# Designing a nanobody against a Rhizoctonia solani DRBM protein

The target is a DRBM domain-containing protein from Rhizoctonia solani, possibly a single domain of it.

Target sequence: MPLSPIFTRVYTPERNSEYKDQLQIWCDRMKIGHIGFRTIKTEYRDDYGHVLFQAVPIFPHIIYIDRSGRGQYNNDALVELTDSSVVGWATSKRQAEETAAALLLTSRWYCPSTGL

Starting nanobody, numbered sequentially along the chain: QVQLQESGGGLVQAGESLRLSCAASGGTSFGYYSGWFRQAPGKEREFVASIDFFGETDYAMDFVKGRFTISRDNSKNTLYLQMNSLKPEDTAVYYCAAAKIPISRSRPELYDYWGQGTQVTVSS

In silico complex, binder last:
């Protein structure tokens, strides 16, 4: 069963690339465009010496989110989300972006659940 | 600003079990690493266990592995530590903590948010 865009999703035990795909499904459902990332190689290294990449989401400006999880977004006003709770970090560019997508989908503030 | 609140500590006898909980509040998730540390009187705070956003775990020294299990429920913003077969040397204040950047699972100075601690006392 594929992962759902709702907050209570079951995460696989390994990193995988499906979160960006799920984010695009969420975007299509909300009638917004592609969410992008600005991803850089940083100076930080993990305990194993691997360089850490930072992926900052480029996300439409949120006009409102109601209590049922419905939101209105301004697709023409994209912002970089420097909120650390949705910034992705990993040992590759691709995985950092997957992590940011996963954090966005579970944030309840940026990609609120549809109650599924 | 993440706020962490531990619960589940107390006085138990050797061989018994306790489950510690840590609730996160203040709007956002636990971040990349969340974990448990402990500090016995006169000792430095030491790493016990960590779990990352994807559910991957790490445990301090072999002596806690197999007795302690960390888990994380992202839907409830809650971190757990199940402690079985408790020994008097497990007596300590247990802290939950969270790190925004996944540099290290075990270095307390790299954790950004901390709970106030919960006392676990194991009598012989």
């Amino acid at each position: 069963m594929p992962l759902s865009p709702i907050f209570t999703r079951v995460y696989t035990p390994e990193r995988n690339s499906e979160y960006k795909d799920q984010l695009q499904i969420w975007c299509d459902r909300m009638k917004i465009g592609h969410i992008g990332f600005r991803t850089i190689k940083t100076e930080y290294r993990d305990d194993y010496g691997h360089v850490l990449f930072q992926a900052v989401p480029i996300f439409p400006h949120i006009i409102y989110i109601d209590r049922s999880g419905r939101g209105q977004y301004n697709n023409d006003a994209l912002v970089e989300l420097t909120d650390s709770s949705v910034v992705g970090w990993a040992t590759s560019k691709r995985q950092a972006e997957e992590t940011a997508a996963a954090l966005l989908l579970t944030s309840r503030w940026y990609c609120p659940s549809t109650g599924l | 600003q993440v706020q962490l609140q531990e619960s589940g500590g107390g006085l138990v006898q050797a061989g018994e079990s306790l489950r510690l909980s840590c609730a996160a509040s203040g709007g956002t998730s636990f971040g990349y690493y969340s974990g448990w540390f402990r500090q016995a009187p006169g000792k430095e705070r030491e790493f016990v266990a960590s779990i990352d956003f994807f559910g991957e775990t790490d445990y301090a020294m072999d002596f806690v592995k197999g007795r302690f299990t960390i888990s994380r429920d992202n839907s409830k913003n809650t971190l757990y530590l199940q402690m079985n077969s408790l020994k008097p040397e497990d007596t300590a204040v247990y802290y939950c903590a969270a790190a925004k950047i996944p540099i290290s699972r075990s270095r307390p100075e790299l954790y950004d948010y901390w709970g106030q601690g919960t006392q676990v006392t194991v009598s012989s």

All structures and outcomes described here are computed predictions, not laboratory measurements.

## 1. F53→V and L110→Y

In the starting binder, F53 in CDR2 rested against the target's helical L103 and T106, while L110 in CDR3 made no lasting contact. With both replaced, predicted affinity increased, and this mutant became the incumbent. V53 still met target L103, Y110 grazed target D47, and binder I103 reached target D46. Either mutation could have been responsible.

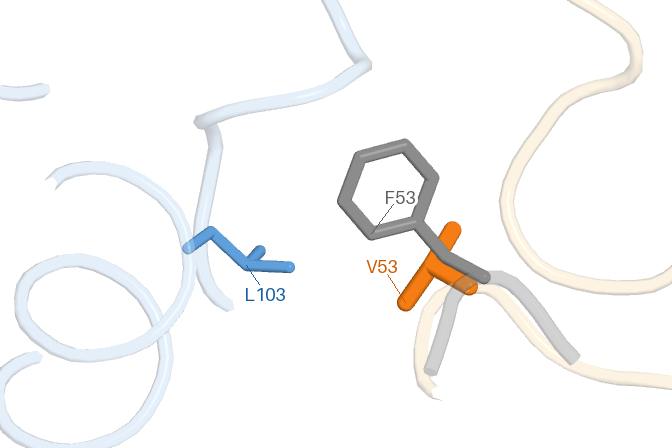
F53→V beside target L103, with the old binder laid onto the new pose; the old side chain is gray, the new one orange and the target's residues blue. Here and below, any dashes link polar atoms that lie close in one sampled model; the text follows the consensus of the predictions, so the two can differ.

## 2. G27→Q and I101→K

Binder G27 in CDR1 had no stable contact, and I101 in CDR3 lay against target Y44 and W89. The pair was predicted to weaken binding and was set aside. Q27 found no partner, while K101 kept both aromatic neighbours. Binder K100 gained target S84, and binder I103 traded target D46 for Y44. These contacts do not clearly explain the decline.

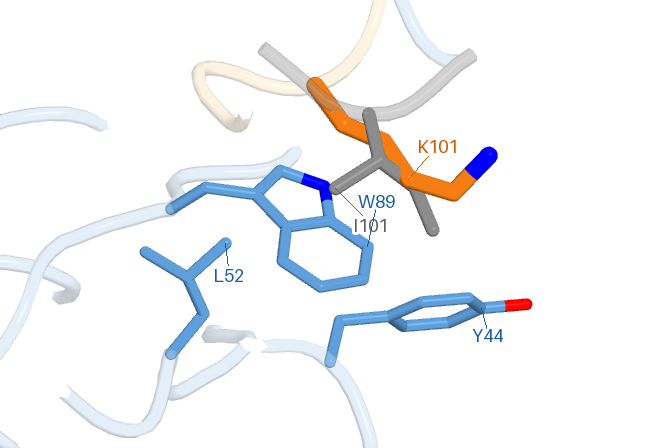
I101→K with target Y44, L52 and W89.

## 3. G27→Q, K100→R, I101→K and I103→R

The previous pair returned with further CDR3 mutations. Binder K100 had only brushed target W89, while I103 touched target D46 and shared a backbone hydrogen bond with D47. The modelled interaction got stronger, making this mutant the incumbent.

The binder settled differently. Its R100 hydrogen-bonded to target S84 and lay along S85, K101 added target L52, and Q27 met target W109. R103 only skimmed the target's R45–D47 loop, and binder S104 and R107 lost their bonds to D47. The arginines alone distinguished this from mutant 2, so together they made the difference, perhaps through R100's ability to donate hydrogen bonds.

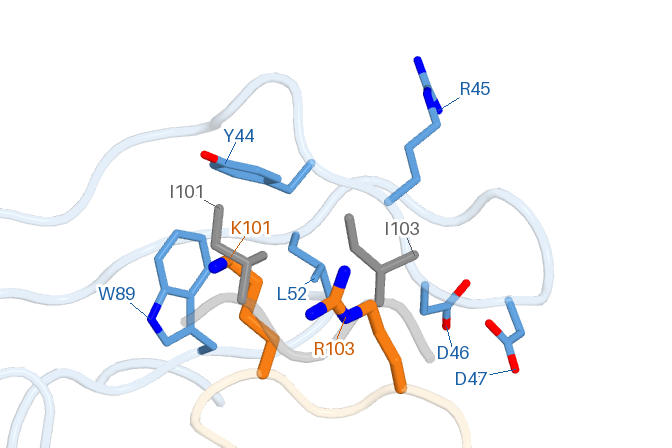
I101→K and I103→R with target Y44, R45, D46, D47, L52 and W89.

## 4. Y110→F

In the incumbent, Y110 hydrogen-bonded to target D47. Removing its hydroxyl left predicted affinity essentially unchanged, and the incumbent stayed. F110 merely grazed D47, and binder R100 lost its bond to the target's S84 backbone. Neither bond seemed essential.

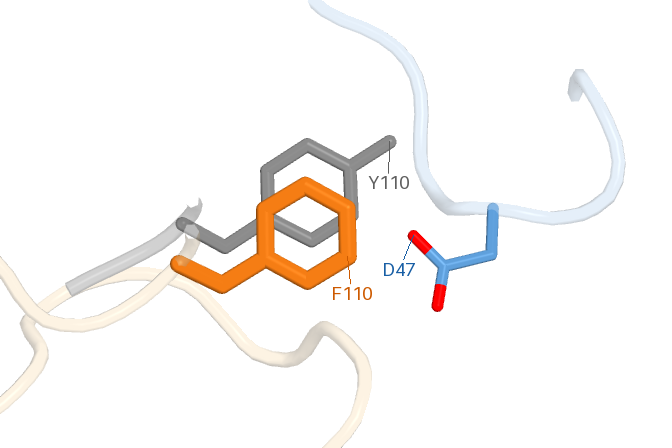
Y110→F beside target D47.

## 5. F54→L

Binder F54 in CDR2 sat against Y19, T99 and A102 on the target's helices. Predicted affinity fell sharply with leucine, so F54 was retained. The mutant could not be placed reliably on the target. Leucine is hydrophobic too, which suggests that this site needed the size or flat shape of the ring.

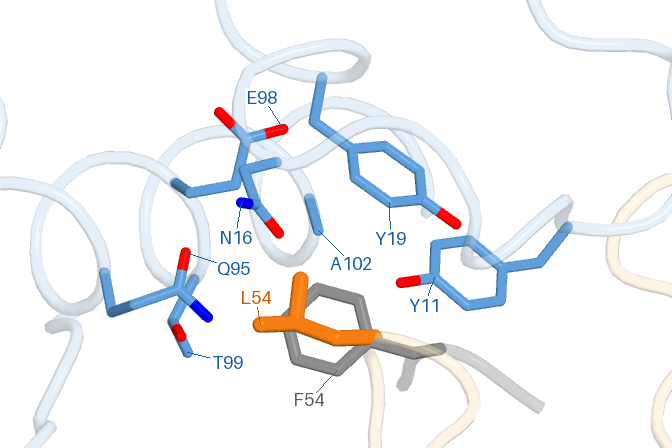
F54→L with target Y19, T99, A102 and nearby residues.

## 6. V53→F, F54→H, R100→T and R103→D

Binder V53 touched target A102, L103 and T106, alongside F54 on the helices. R100 held target S84, and R103 skimmed the R45–D47 loop. The combination was computed to be highly unfavorable and was discarded. No dependable binding geometry emerged. Histidine may have been too polar at 54, and aspartate may have repelled target D46 and D47, but the effects could not be separated.

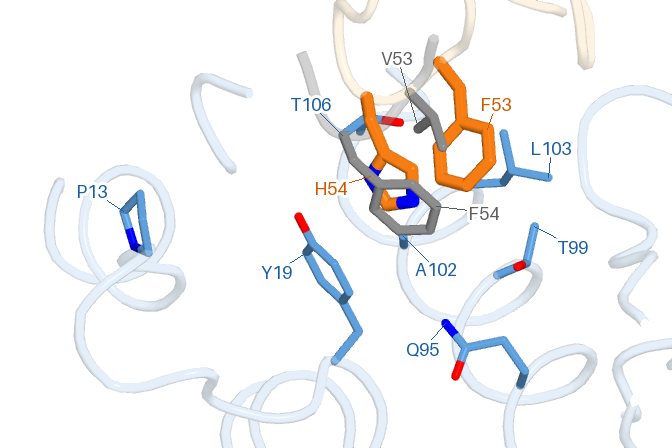
V53→F and F54→H with target Y19, T99, A102, L103, T106 and their neighbours.

## 7. T28→V and Y110→W

Binder T28 in CDR1 hydrogen-bonded to target D83 and S85, as Y110 did to D47. Predicted affinity was much lower for this mutant, and the incumbent stood. W110 preserved the D47 bond, but V28 only leaned on S85, and binder S29 also lost its bonds to that serine. New bonds from binder R103 and R107 did not compensate. Valine resembles threonine without the hydroxyl, making that loss a plausible cause, although tryptophan's bulk may have contributed.

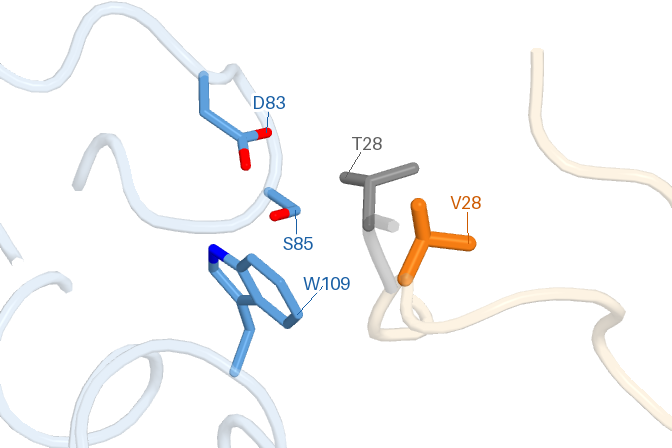
T28→V with target D83, S85 and W109.

## 8. F54→Q

Glutamine replaced the binder ring that lay against target Y19, T99 and A102. This was predicted to weaken binding greatly and was not kept. The binder's placement became uncertain, probably because a flexible amide could not reproduce the ring's broad nonpolar surface.

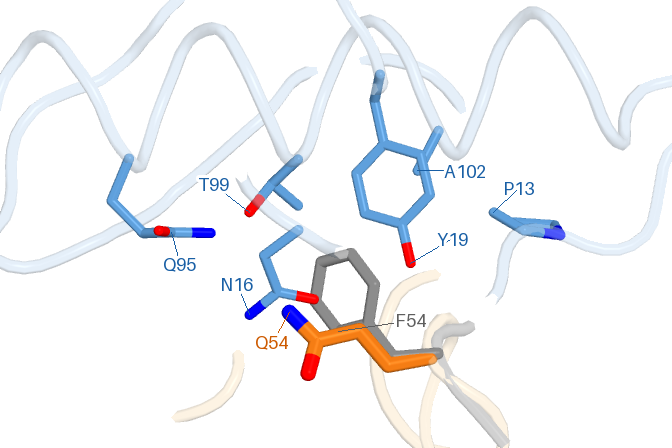
F54→Q laid onto the earlier design's pose, with target Y19, T99, A102 and surrounding residues.

## 9. V53→T and Y113→K

Binder V53 contacted target A102, L103 and T106, and Y113 in CDR3 hydrogen-bonded to target S84. The modelled interaction got far weaker, leaving the incumbent in place. The binder moved, with T53 only brushing target Y19, T99 and A102, and K113 losing contact. Binder F54 reached target Q95 and E98, while T28's bonds to D83 and S85 broke. A hydroxyl on a nonpolar patch or the missing tyrosine could have unseated it.

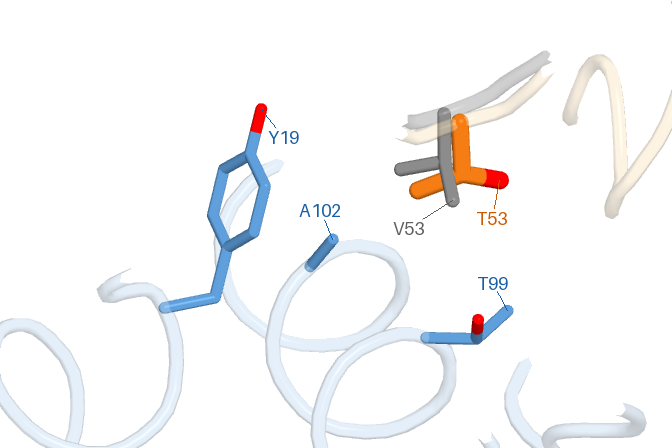
V53→T with target Y19, T99 and A102, the old binder laid onto the new pose.

## 10. Y110→K

Lysine took the place of the binder tyrosine bonded to target D47. There was no appreciable change in predicted affinity, so Y110 remained. K110 formed a salt bridge with D47, but the binder shifted and R100 lost its bond to the target's S84 backbone. Since phenylalanine was also tolerated, position 110 probably contributed little through D47.

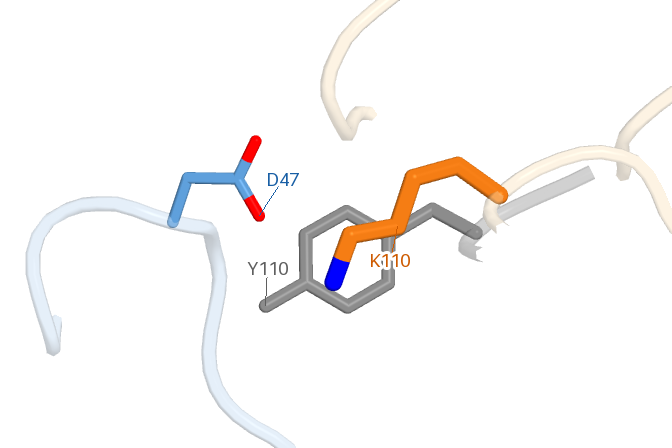
Y110→K next to target D47.

## 11. Q27→G, R100→K, K101→G and Y110→L

Binder Q27 touched target W109, R100 held S84 and S85, K101 lay against Y44, L52 and W89, and Y110 bonded to D47. Predicted affinity decreased steeply, and the mutant was dropped. No trustworthy complex was obtained. The other mutations restored starting residues, which made G101 the natural suspect: glycine has no side chain to cover the target's aromatics. It was never tested alone, however.

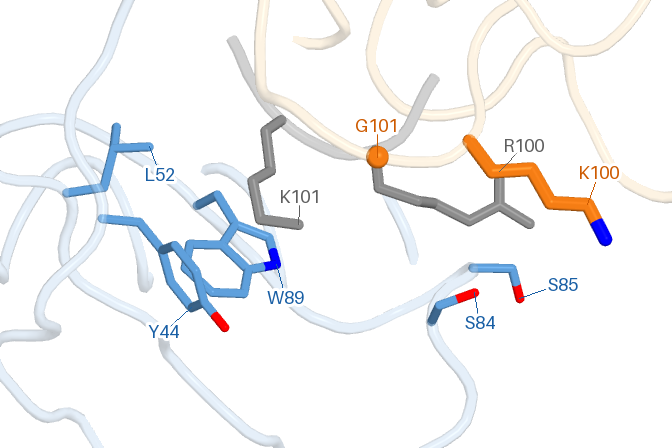
R100→K and K101→G with target Y44, L52, S84, S85 and W89.

## 12. G31→F and F54→L

Binder G31 in CDR1 lightly touched target S85 and L103, while F54 occupied its site by target Y19. The pair was computed to be strongly unfavorable and was not carried forward. The binding geometry was unresolved. F54→L had behaved this way alone, so the result showed only that F31 did not rescue it.

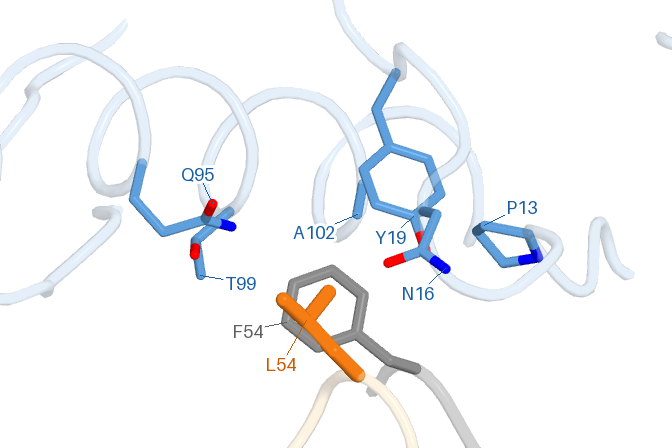
F54→L among target P13, N16, Y19, Q95, T99 and A102.

## 13. D52→N

Binder D52 in CDR2 had no persistent contact with the target. With asparagine, predicted affinity was higher, and this mutant became the incumbent. N52 made no contact either. Elsewhere, binder R103 bonded to the target's R45 backbone and R107 formed a salt bridge with D47, while R100 and S104 lost backbone-mediated bonds. Removing a negative charge may have suited the target's acidic loops or subtly rearranged CDR2, but the contacts did not settle this.

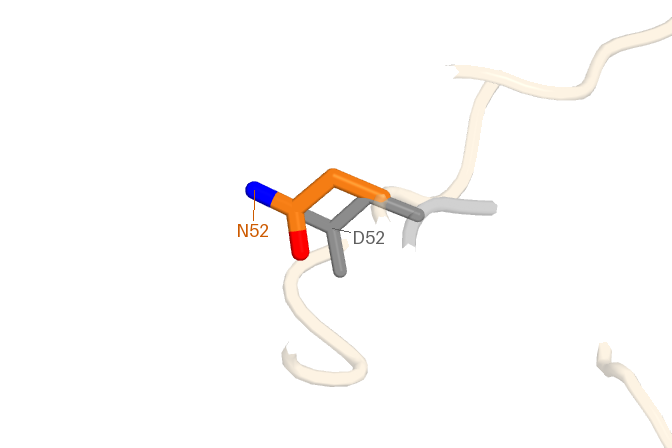
D52→N, with no target residue close enough to be drawn.

## 14. T28→L

Binder T28 hydrogen-bonded to target D83 and S85 and, through its backbone, to W109. Leucine was predicted to weaken binding, so threonine stayed. L28 held none of these partners. As with valine in mutant 7, a nonpolar side chain apparently could not replace the hydroxyl.

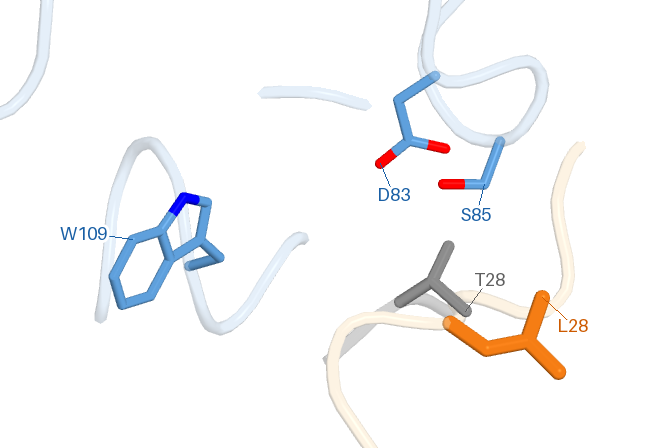
T28→L near target D83, S85 and W109.

## 15. S104→H

Binder S104 in CDR3 rested against target D47. The modelled interaction was about as strong with histidine, and the incumbent was kept. H104 extended to target Y48, and binder Y110 touched D47. The site evidently had room for a ring but little to gain from it.

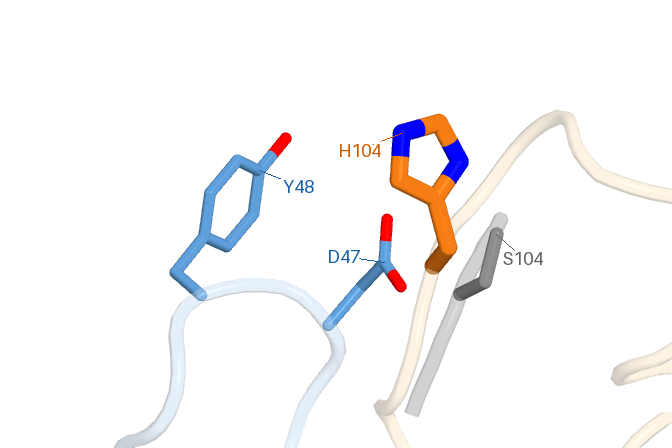
S104→H with target D47 and Y48.

## 16. S29→N and Y113→R

Binder S29 in CDR1 and Y113 in CDR3 lightly touched target S85 and S84, respectively. Predicted affinity decreased, and the mutant was set aside. N29 bonded to the backbone of target S85 and L103, whereas R113 found no partner. The binder was displaced, with T28 losing target D83 and W109, and V53 losing A102. The new bonds may not have repaid those losses, though neither mutation was isolated.

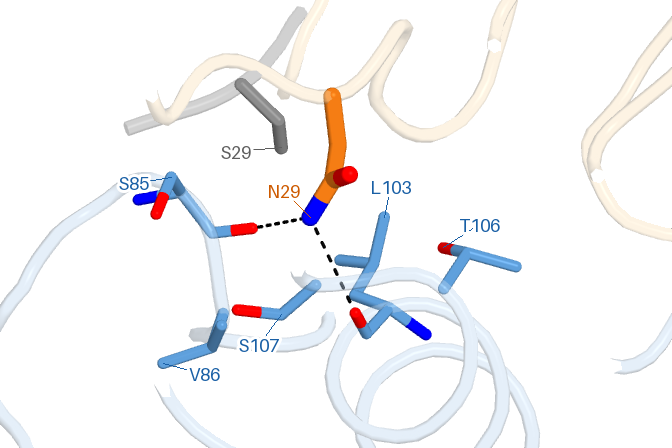
S29→N with target S85, V86, L103, T106 and S107.

## What the target wants from a binder

The best design was mutant 13, carrying G27→Q, D52→N, F53→V, K100→R, I101→K, I103→R and L110→Y. Its interface was modelled with confidence, and its predicted affinity was far higher than at the start.

Final sequence: QVQLQESGGGLVQAGESLRLSCAASGQTSFGYYSGWFRQAPGKEREFVASINVFGETDYAMDFVKGRFTISRDNSKNTLYLQMNSLKPEDTAVYYCAAARKPRSRSRPEYYDYWGQGTQVTVSS

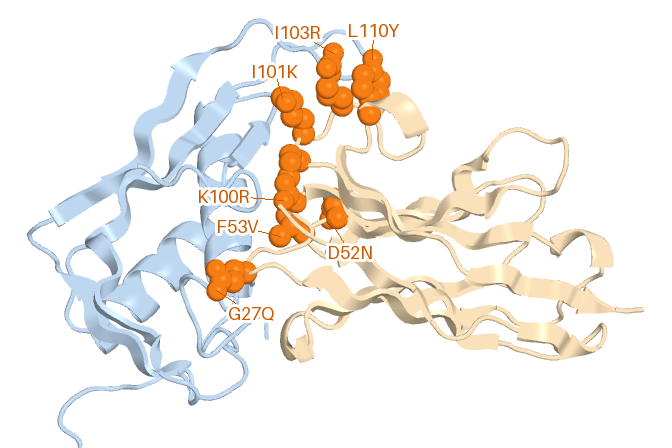
The final complex, with the target pale blue, the binder pale orange and side chains that differ from the start as orange spheres.

On the target's helices, the predictions favor phenylalanine at binder position 54, against Y19, T99 and A102, with a nonpolar valine at 53 over A102 and L103. In the target's D83–S85 loop, they favor hydrogen-bonding partners, namely binder T28 and R100. Target Y44 and W89 appear to need covering by a substantial side chain at binder 101, helped by P102. The acidic D46–D47 loop is met by binder R103 and R107, and neutral asparagine is preferred to aspartate at binder 52.

Binder positions 104 and 110 tolerate some variation without predicted gain. The predictions argue most clearly against replacing F54 or making position 28 nonpolar. Glycine at 101, a polar residue at 53, an acid at 103 and a basic residue at 113 also warrant caution, although each was seen only alongside other mutations.